SecB from Gluconacetobacter is a protein-export chaperone, one of a family that keeps newly made proteins unfolded on their way to secretion.

Target sequence: MTEGHAVDTISGAAAGPPASSPPPTPRALIVSQYVKSVAFAVPAAPGVHAAPKVLPVLTLDLDVDARQMDGSPTLFEVALTLRCRGNAAPAGQAPPAPVIFEADIAYASLVSLHDATPATLEALLLIEVPAMIFPAARNMLADLTREAGFAPVLMQPVDFSALYRARR

The site lay along two strands of SecB and the loops beside them, and the binder was a nanobody (VHH).

Starting design: QLQLVETGGGLVKPGGSLRLSCVVSGFSISYHRMAWVRQAPGKELEWVSSILDLVGSIYYEDSVKGRFTISTDNAKNTLYLQMSSLKPEDTAVYYCARDDYNKGGLAYWGQGTQVTVSS

Residues are numbered sequentially along each chain, with no antibody numbering scheme. The target strand from Val57 to Asp61 ran through the site, with Arg83 to Arg85 on a second strand and loops around Pro90 and from Val153 to Asp159. All complexes described here were modelled, and every binding outcome was predicted from them rather than measured. Each mutant was made from the best design so far, called the incumbent, and compared with it.

The first mutant was S50W/S57D/Y101W/G104Y. In CDR2, Ser50 had grazed target Val57, while Ser57 lay against target Leu58 and hydrogen-bonded to its backbone. In CDR3, Tyr101 had rested on target Thr59, Arg83 and Arg85, and Gly104 had brushed target Ala91 and Gly92. The mutant was far less likely to bind, by the model, and was dropped. It could not be placed reliably on SecB. Three larger side chains may have crowded the interface, but no single mutation could be blamed.

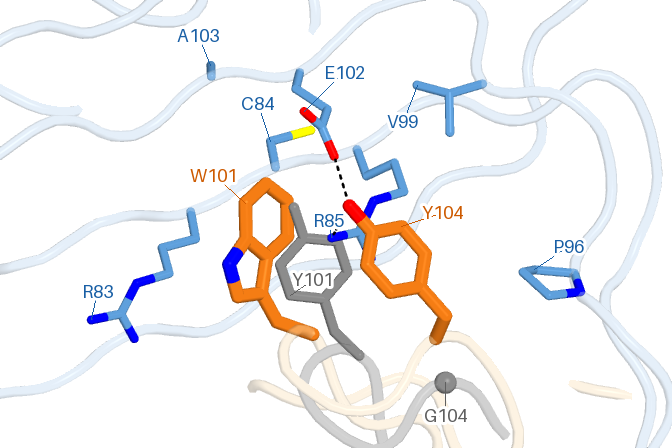
Y101W and G104Y near target Arg83, Cys84 and Arg85, with old side chains in gray, new ones in orange and target residues in blue. In every panel, a dashed line is a polar contact in that particular model; a bond that most other predictions lack is treated as absent in the text.

L52Q/L54T/S57I/Y101A changed Ser57 and Tyr101 again, along with two CDR2 leucines. Leu52 had sat against target Thr59 and Leu60, and Leu54 against target Leu60, Met155 and Gln156, its backbone hydrogen-bonded to that of Gln156. Predicted affinity decreased sharply, and the starting design stayed. No dependable binding mode emerged, plausibly because nonpolar surface had been stripped from several contact points at once.

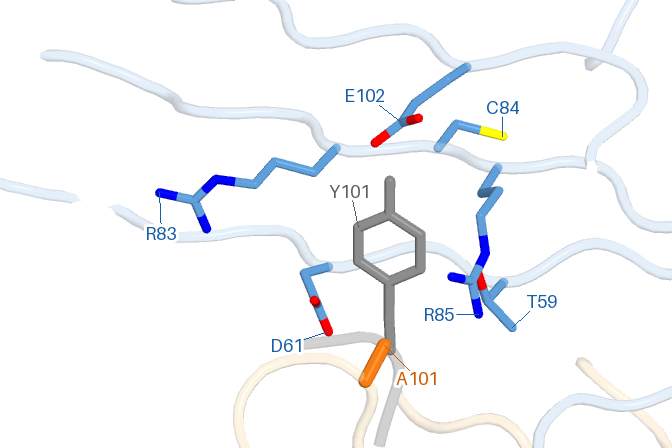
Y101A, overlaid on the earlier design's pose, with target Thr59, Arg83 and Arg85.

In L52R/S57T/Y59H/Y101W, binder Leu52, Ser57 and Tyr101, all in contact with the target strands, were replaced together with Tyr59, which had leaned on target Val57 and Pro90. The combination was predicted to be strongly deleterious and was discarded. Its position on SecB was uncertain, so contacts could not show which mutation mattered.

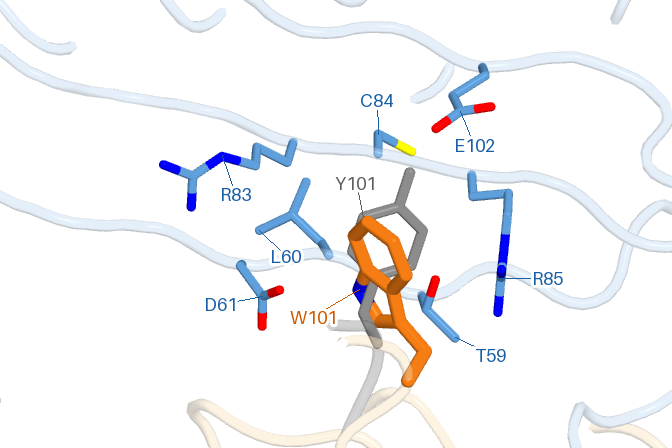
Y101W, superimposed on the earlier design's pose, among target Thr59 to Asp61 and Arg83 to Arg85.

R33Y altered a single CDR1 residue, an arginine that had touched target Val57 and hydrogen-bonded to the backbone of target Leu58. This was expected to hurt badly, and the arginine was retained. The model found no convincing placement. A rigid aromatic ring may have fitted poorly where a flexible chain had lain along the strand.

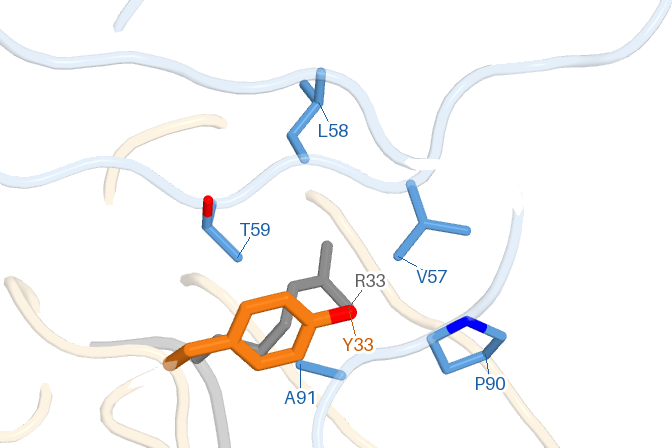
R33Y beside target Val57, Leu58 and Thr59.

L52W put a tryptophan in place of the binder leucine that contacted target Thr59 and Leu60. The modelled interaction got much weaker, leaving the incumbent unchanged. With no trustworthy complex to inspect, one reasonable guess was that the indole was too large for a position so close to the target strand.

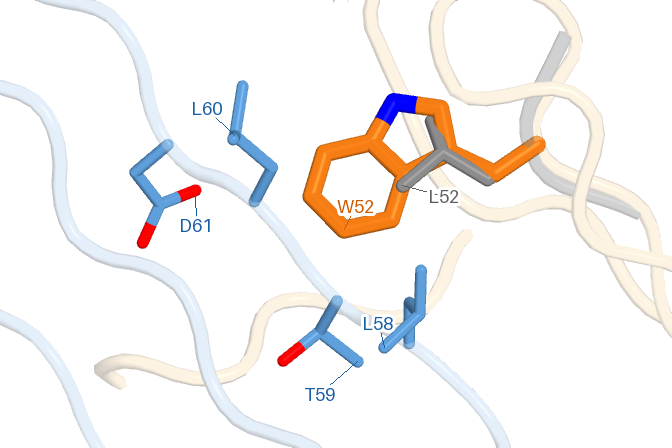
L52W, laid onto the earlier design's pose, along target Leu58 to Asp61.

Y59W exchanged one aromatic residue for another where the binder met target Val57 and Pro90. Predicted affinity fell steeply, and Tyr59 was kept. The mutant had no well-defined binding mode. Aromatic character alone seemed insufficient, and the size of the tyrosine, its hydroxyl or both may have mattered.

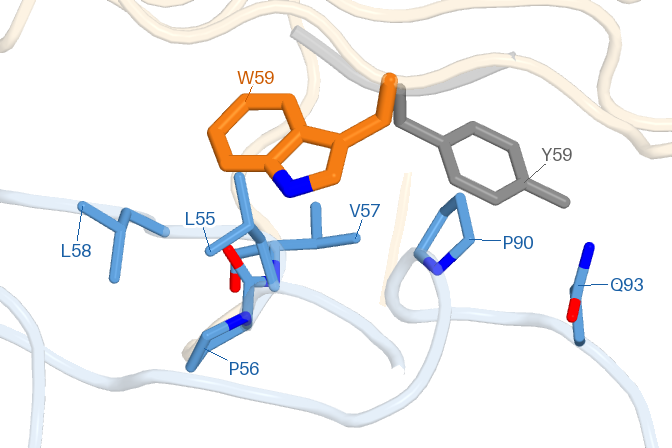
Y59W, overlaid on the earlier design's pose, near target Pro56, Val57 and Pro90.

L54D introduced a carboxylate at the binder leucine that lay among target Leu60, Met155 and Gln156. By the model, this mutant was much less likely to bind, and it was set aside. No reliable new contacts could be read. Moving a charge out of water and against leucine and methionine side chains would probably have been costly.

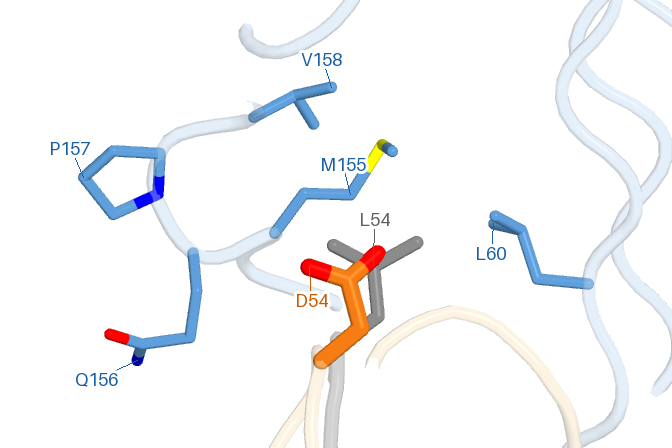
L54D, placed on the earlier design's pose, with target Leu60, Met155 and Gln156.

L54N offered the same target residues a neutral amide in place of the leucine. It too was predicted to be highly deleterious and was not kept. The complex was again uncertain. Charge therefore seemed not to be the whole problem with aspartate: both replacements could in principle make the backbone hydrogen bond, but neither supplied leucine's hydrophobic surface.

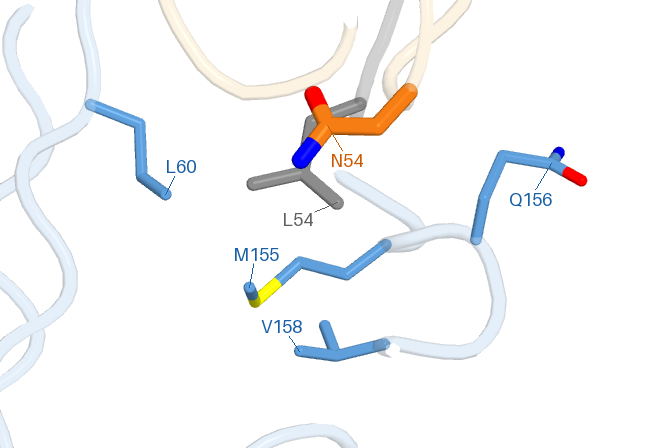
L54N, superimposed on the earlier design's pose, near target Leu60, Met155 and Val158.

Y101E replaced the CDR3 ring lying on target Thr59, Arg83 and Arg85 with an acidic side chain. The mutation was expected to hurt severely, and the starting design remained the incumbent. The model could not settle on a placement. Although two arginines might seem to invite a glutamate, they probably served here as a surface for a flat ring to lie on.

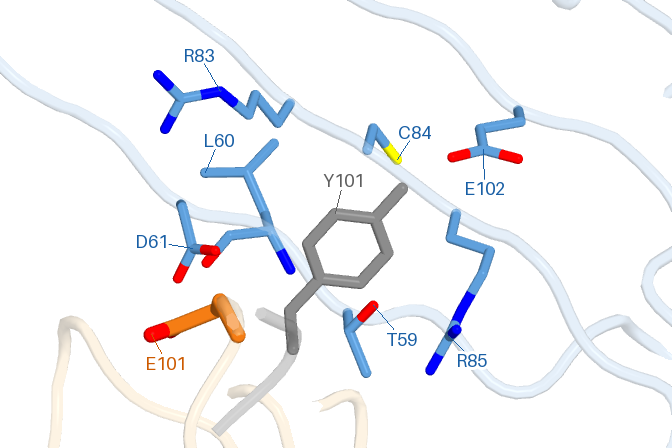
Y101E, laid onto the earlier design's pose, beside target Thr59, Arg83 and Arg85.

Y101F removed only the hydroxyl from that same ring over target Thr59, Arg83 and Arg85. The modelled interaction got stronger, and this mutant became the incumbent. Phe101 kept those partners, added target Leu60, Asp61 and Cys84, and formed a hydrogen bond from its backbone to Arg85. Binder Leu52 also gained contact with target Leu58. Without a hydroxyl to accommodate, the ring could apparently settle more closely across both strands.

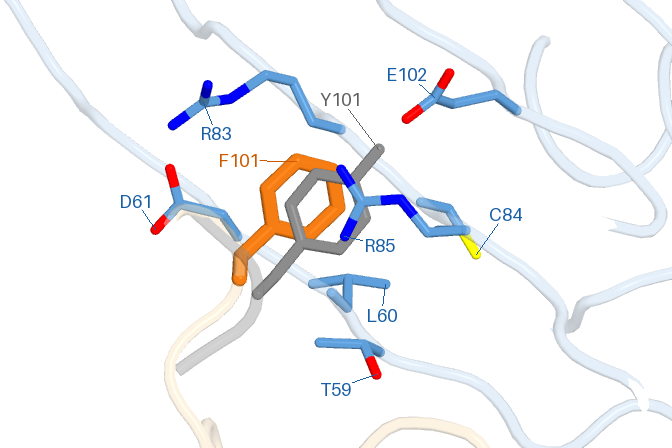
Y101F with target Thr59 to Asp61 and Arg83 to Arg85.

S28E/Y59F/F101S/G104P spanned all three CDRs. In the incumbent, Ser28 only skimmed target Ala166, as Gly104 did target Ala91 and Gly92, while Tyr59 rested on target Pro90 and Phe101 covered the two strands. Predicted affinity decreased greatly, so none of these mutations was carried forward. No credible complex resulted. Loss of the ring at 101 was a likely contributor, though it could not be separated from the other changes, including a proline that may have reshaped CDR3.

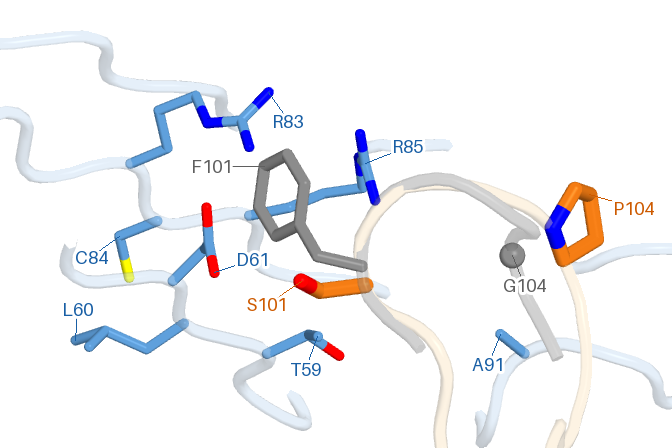
F101S and G104P, overlaid on the earlier design's pose, with target Thr59, Arg83, Arg85 and Ala91.

V55I added one carbon to a CDR2 valine nestled against target Leu58, Val153 and Met155. The mutation was predicted to be strongly deleterious, and valine stayed. Ile55 still touched Leu58 and Met155 but no longer Val153, and binder Leu52 lost its contact with target Leu58. This suggested a snug hydrophobic patch where even a little extra bulk disturbed the neighbouring packing.

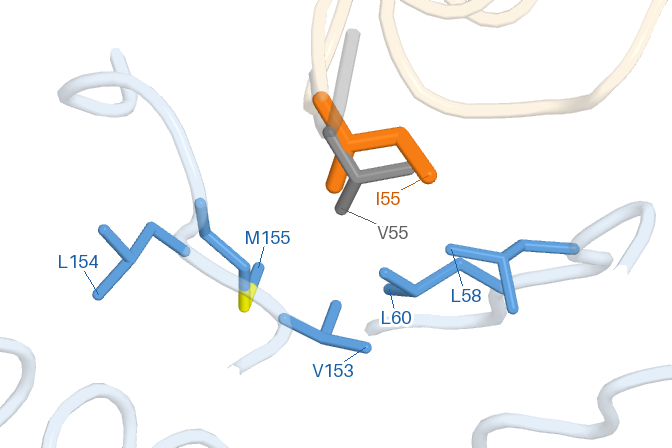
V55I among target Leu58, Val153 and Met155.

S57N lengthened a binder serine that, in the incumbent, lay against target Leu58 without its original hydrogen bond. This was expected to help, and the design carrying S57N/Y101F took over as incumbent. Asn57 kept the Leu58 contact and hydrogen-bonded to the backbone of target Pro56 and Leu58. The amide presumably reached main-chain groups that the shorter hydroxyl could not hold steadily.

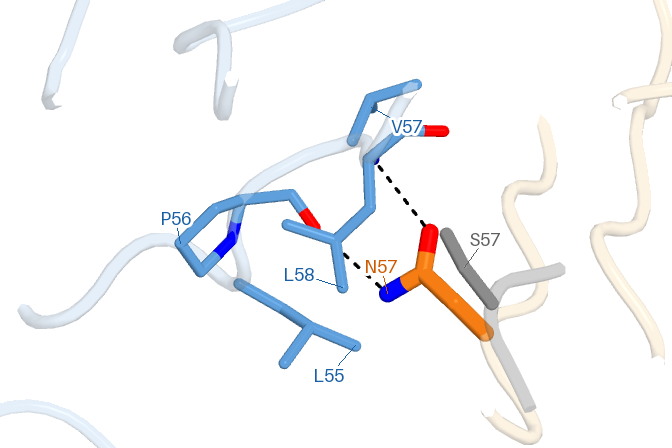
S57N beside target Pro56, Val57 and Leu58.

F101E put glutamate in place of the binder phenylalanine spanning target Thr59 to Asp61 and Arg83 to Arg85. The modelled interaction became far weaker, and Phe101 was retained. The nanobody shifted on the target, and Glu101 touched only Thr59. Hydrogen bonds from binder Asp99 to target Thr59 and from binder Asn102 to target Arg83 disappeared as well. As with Y101E, complementary charge seemed unable to stand in for the ring, which may also have held the rest of CDR3 in position.

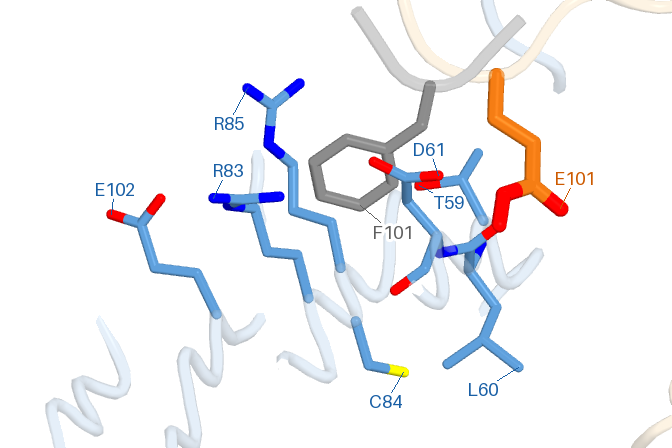
F101E near target Thr59, Asp61, Arg83 and Arg85.

S30F/R33L/L52N/G105A changed two binder residues with no consistent target contact, Ser30 and Gly105, and two that met the strand. Arg33 had touched target Val57 and hydrogen-bonded to the Leu58 backbone, and Leu52 had lain on target Leu58 and Thr59. Predicted affinity increased, and all four mutations passed into the incumbent. Phe30 now rested on target Gln156, Leu33 covered target Val57 and Thr59, Asn52 hydrogen-bonded to the target Leu58 backbone, and Ala105 just reached target Ala91.

Neighbouring residues adjusted too. Binder Val55 picked up target Leu60, and binder Tyr59 gained contact with target Leu55 and a hydrogen bond to the Pro56 backbone. Meanwhile binder Leu54 stopped packing against target Gln156, and Asn57 gave up its hydrogen bonds to the target backbone. One reading was that positions 33 and 52 had traded roles, with 52 taking over the bond to Leu58 and 33 the packing on Thr59. None of the four was tested alone, so the gain belonged to the set.

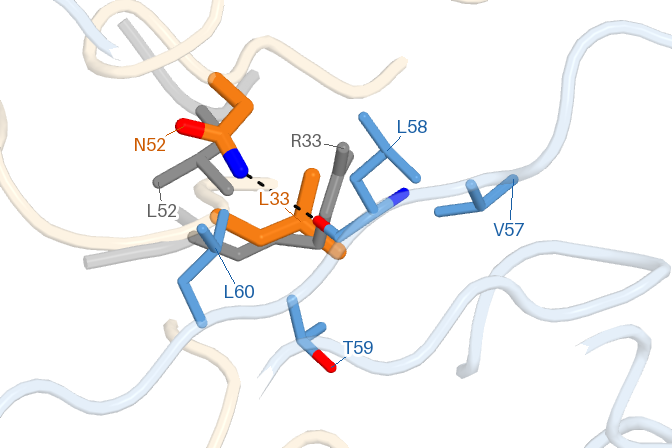
R33L and L52N along target Val57 to Leu60.

N102D converted the CDR3 amide that hydrogen-bonded to target Arg83 into a carboxylate. The mutation was predicted to be roughly neutral, and the incumbent stood. Asp102 formed a salt bridge with Arg83, but the added attraction may have been offset by the cost of partly removing a charge from water.

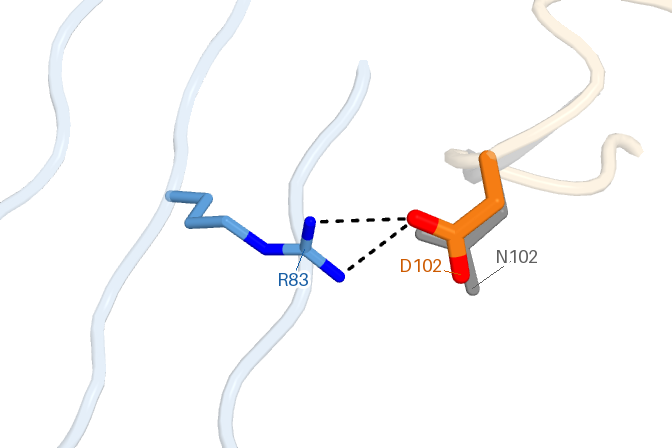
N102D with target Arg83.

The best design overall carried S30F/R33L/L52N/S57N/Y101F/G105A. Its complex was modelled with confidence, and it was predicted to be far more likely to bind than the starting nanobody.

Final design: QLQLVETGGGLVKPGGSLRLSCVVSGFSIFYHLMAWVRQAPGKELEWVSSINDLVGNIYYEDSVKGRFTISTDNAKNTLYLQMSSLKPEDTAVYYCARDDFNKGALAYWGQGTQVTVSS

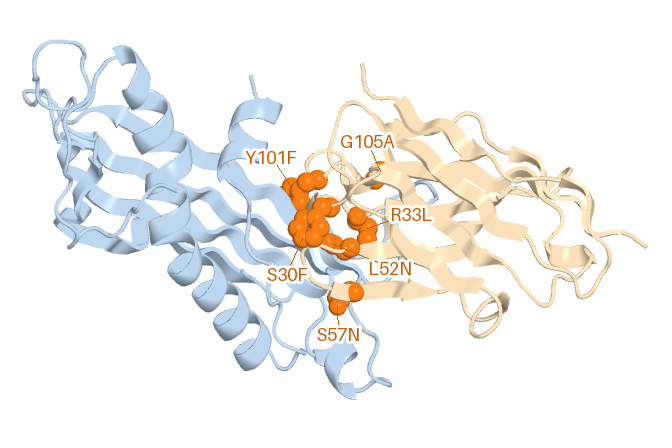
The whole final complex, with SecB in pale blue, the nanobody in pale orange and the side chains that differ from the start as orange spheres.

Taken together, the predictions favored a binder with close-fitting nonpolar side chains on either side of the target's Val57 to Asp61 strand. Binder position 101 did best with phenylalanine lying across Thr59 and the Arg83 to Arg85 stretch, while leucine at 54 and valine at 55 suited the hydrophobic patch of target Leu58, Leu60, Val153 and Met155. The target backbone was met by neutral polar groups, with binder Asn52 bonding to Leu58, Tyr59 to Pro56 and Leu58, and Tyr31 to Asp159. Asn52 was favored only as part of a set with Phe30, Leu33 and Ala105. Asparagine at 57 helped when introduced, although its hydrogen bonds did not persist, and position 102 accepted either amide or acid opposite target Arg83. The predictions disfavored polar replacements at 54, glutamate at 101 despite the nearby arginines, and bulkier or more rigid side chains along the strand, whether tyrosine at 33, tryptophan at 52 or 59, or even isoleucine at 55.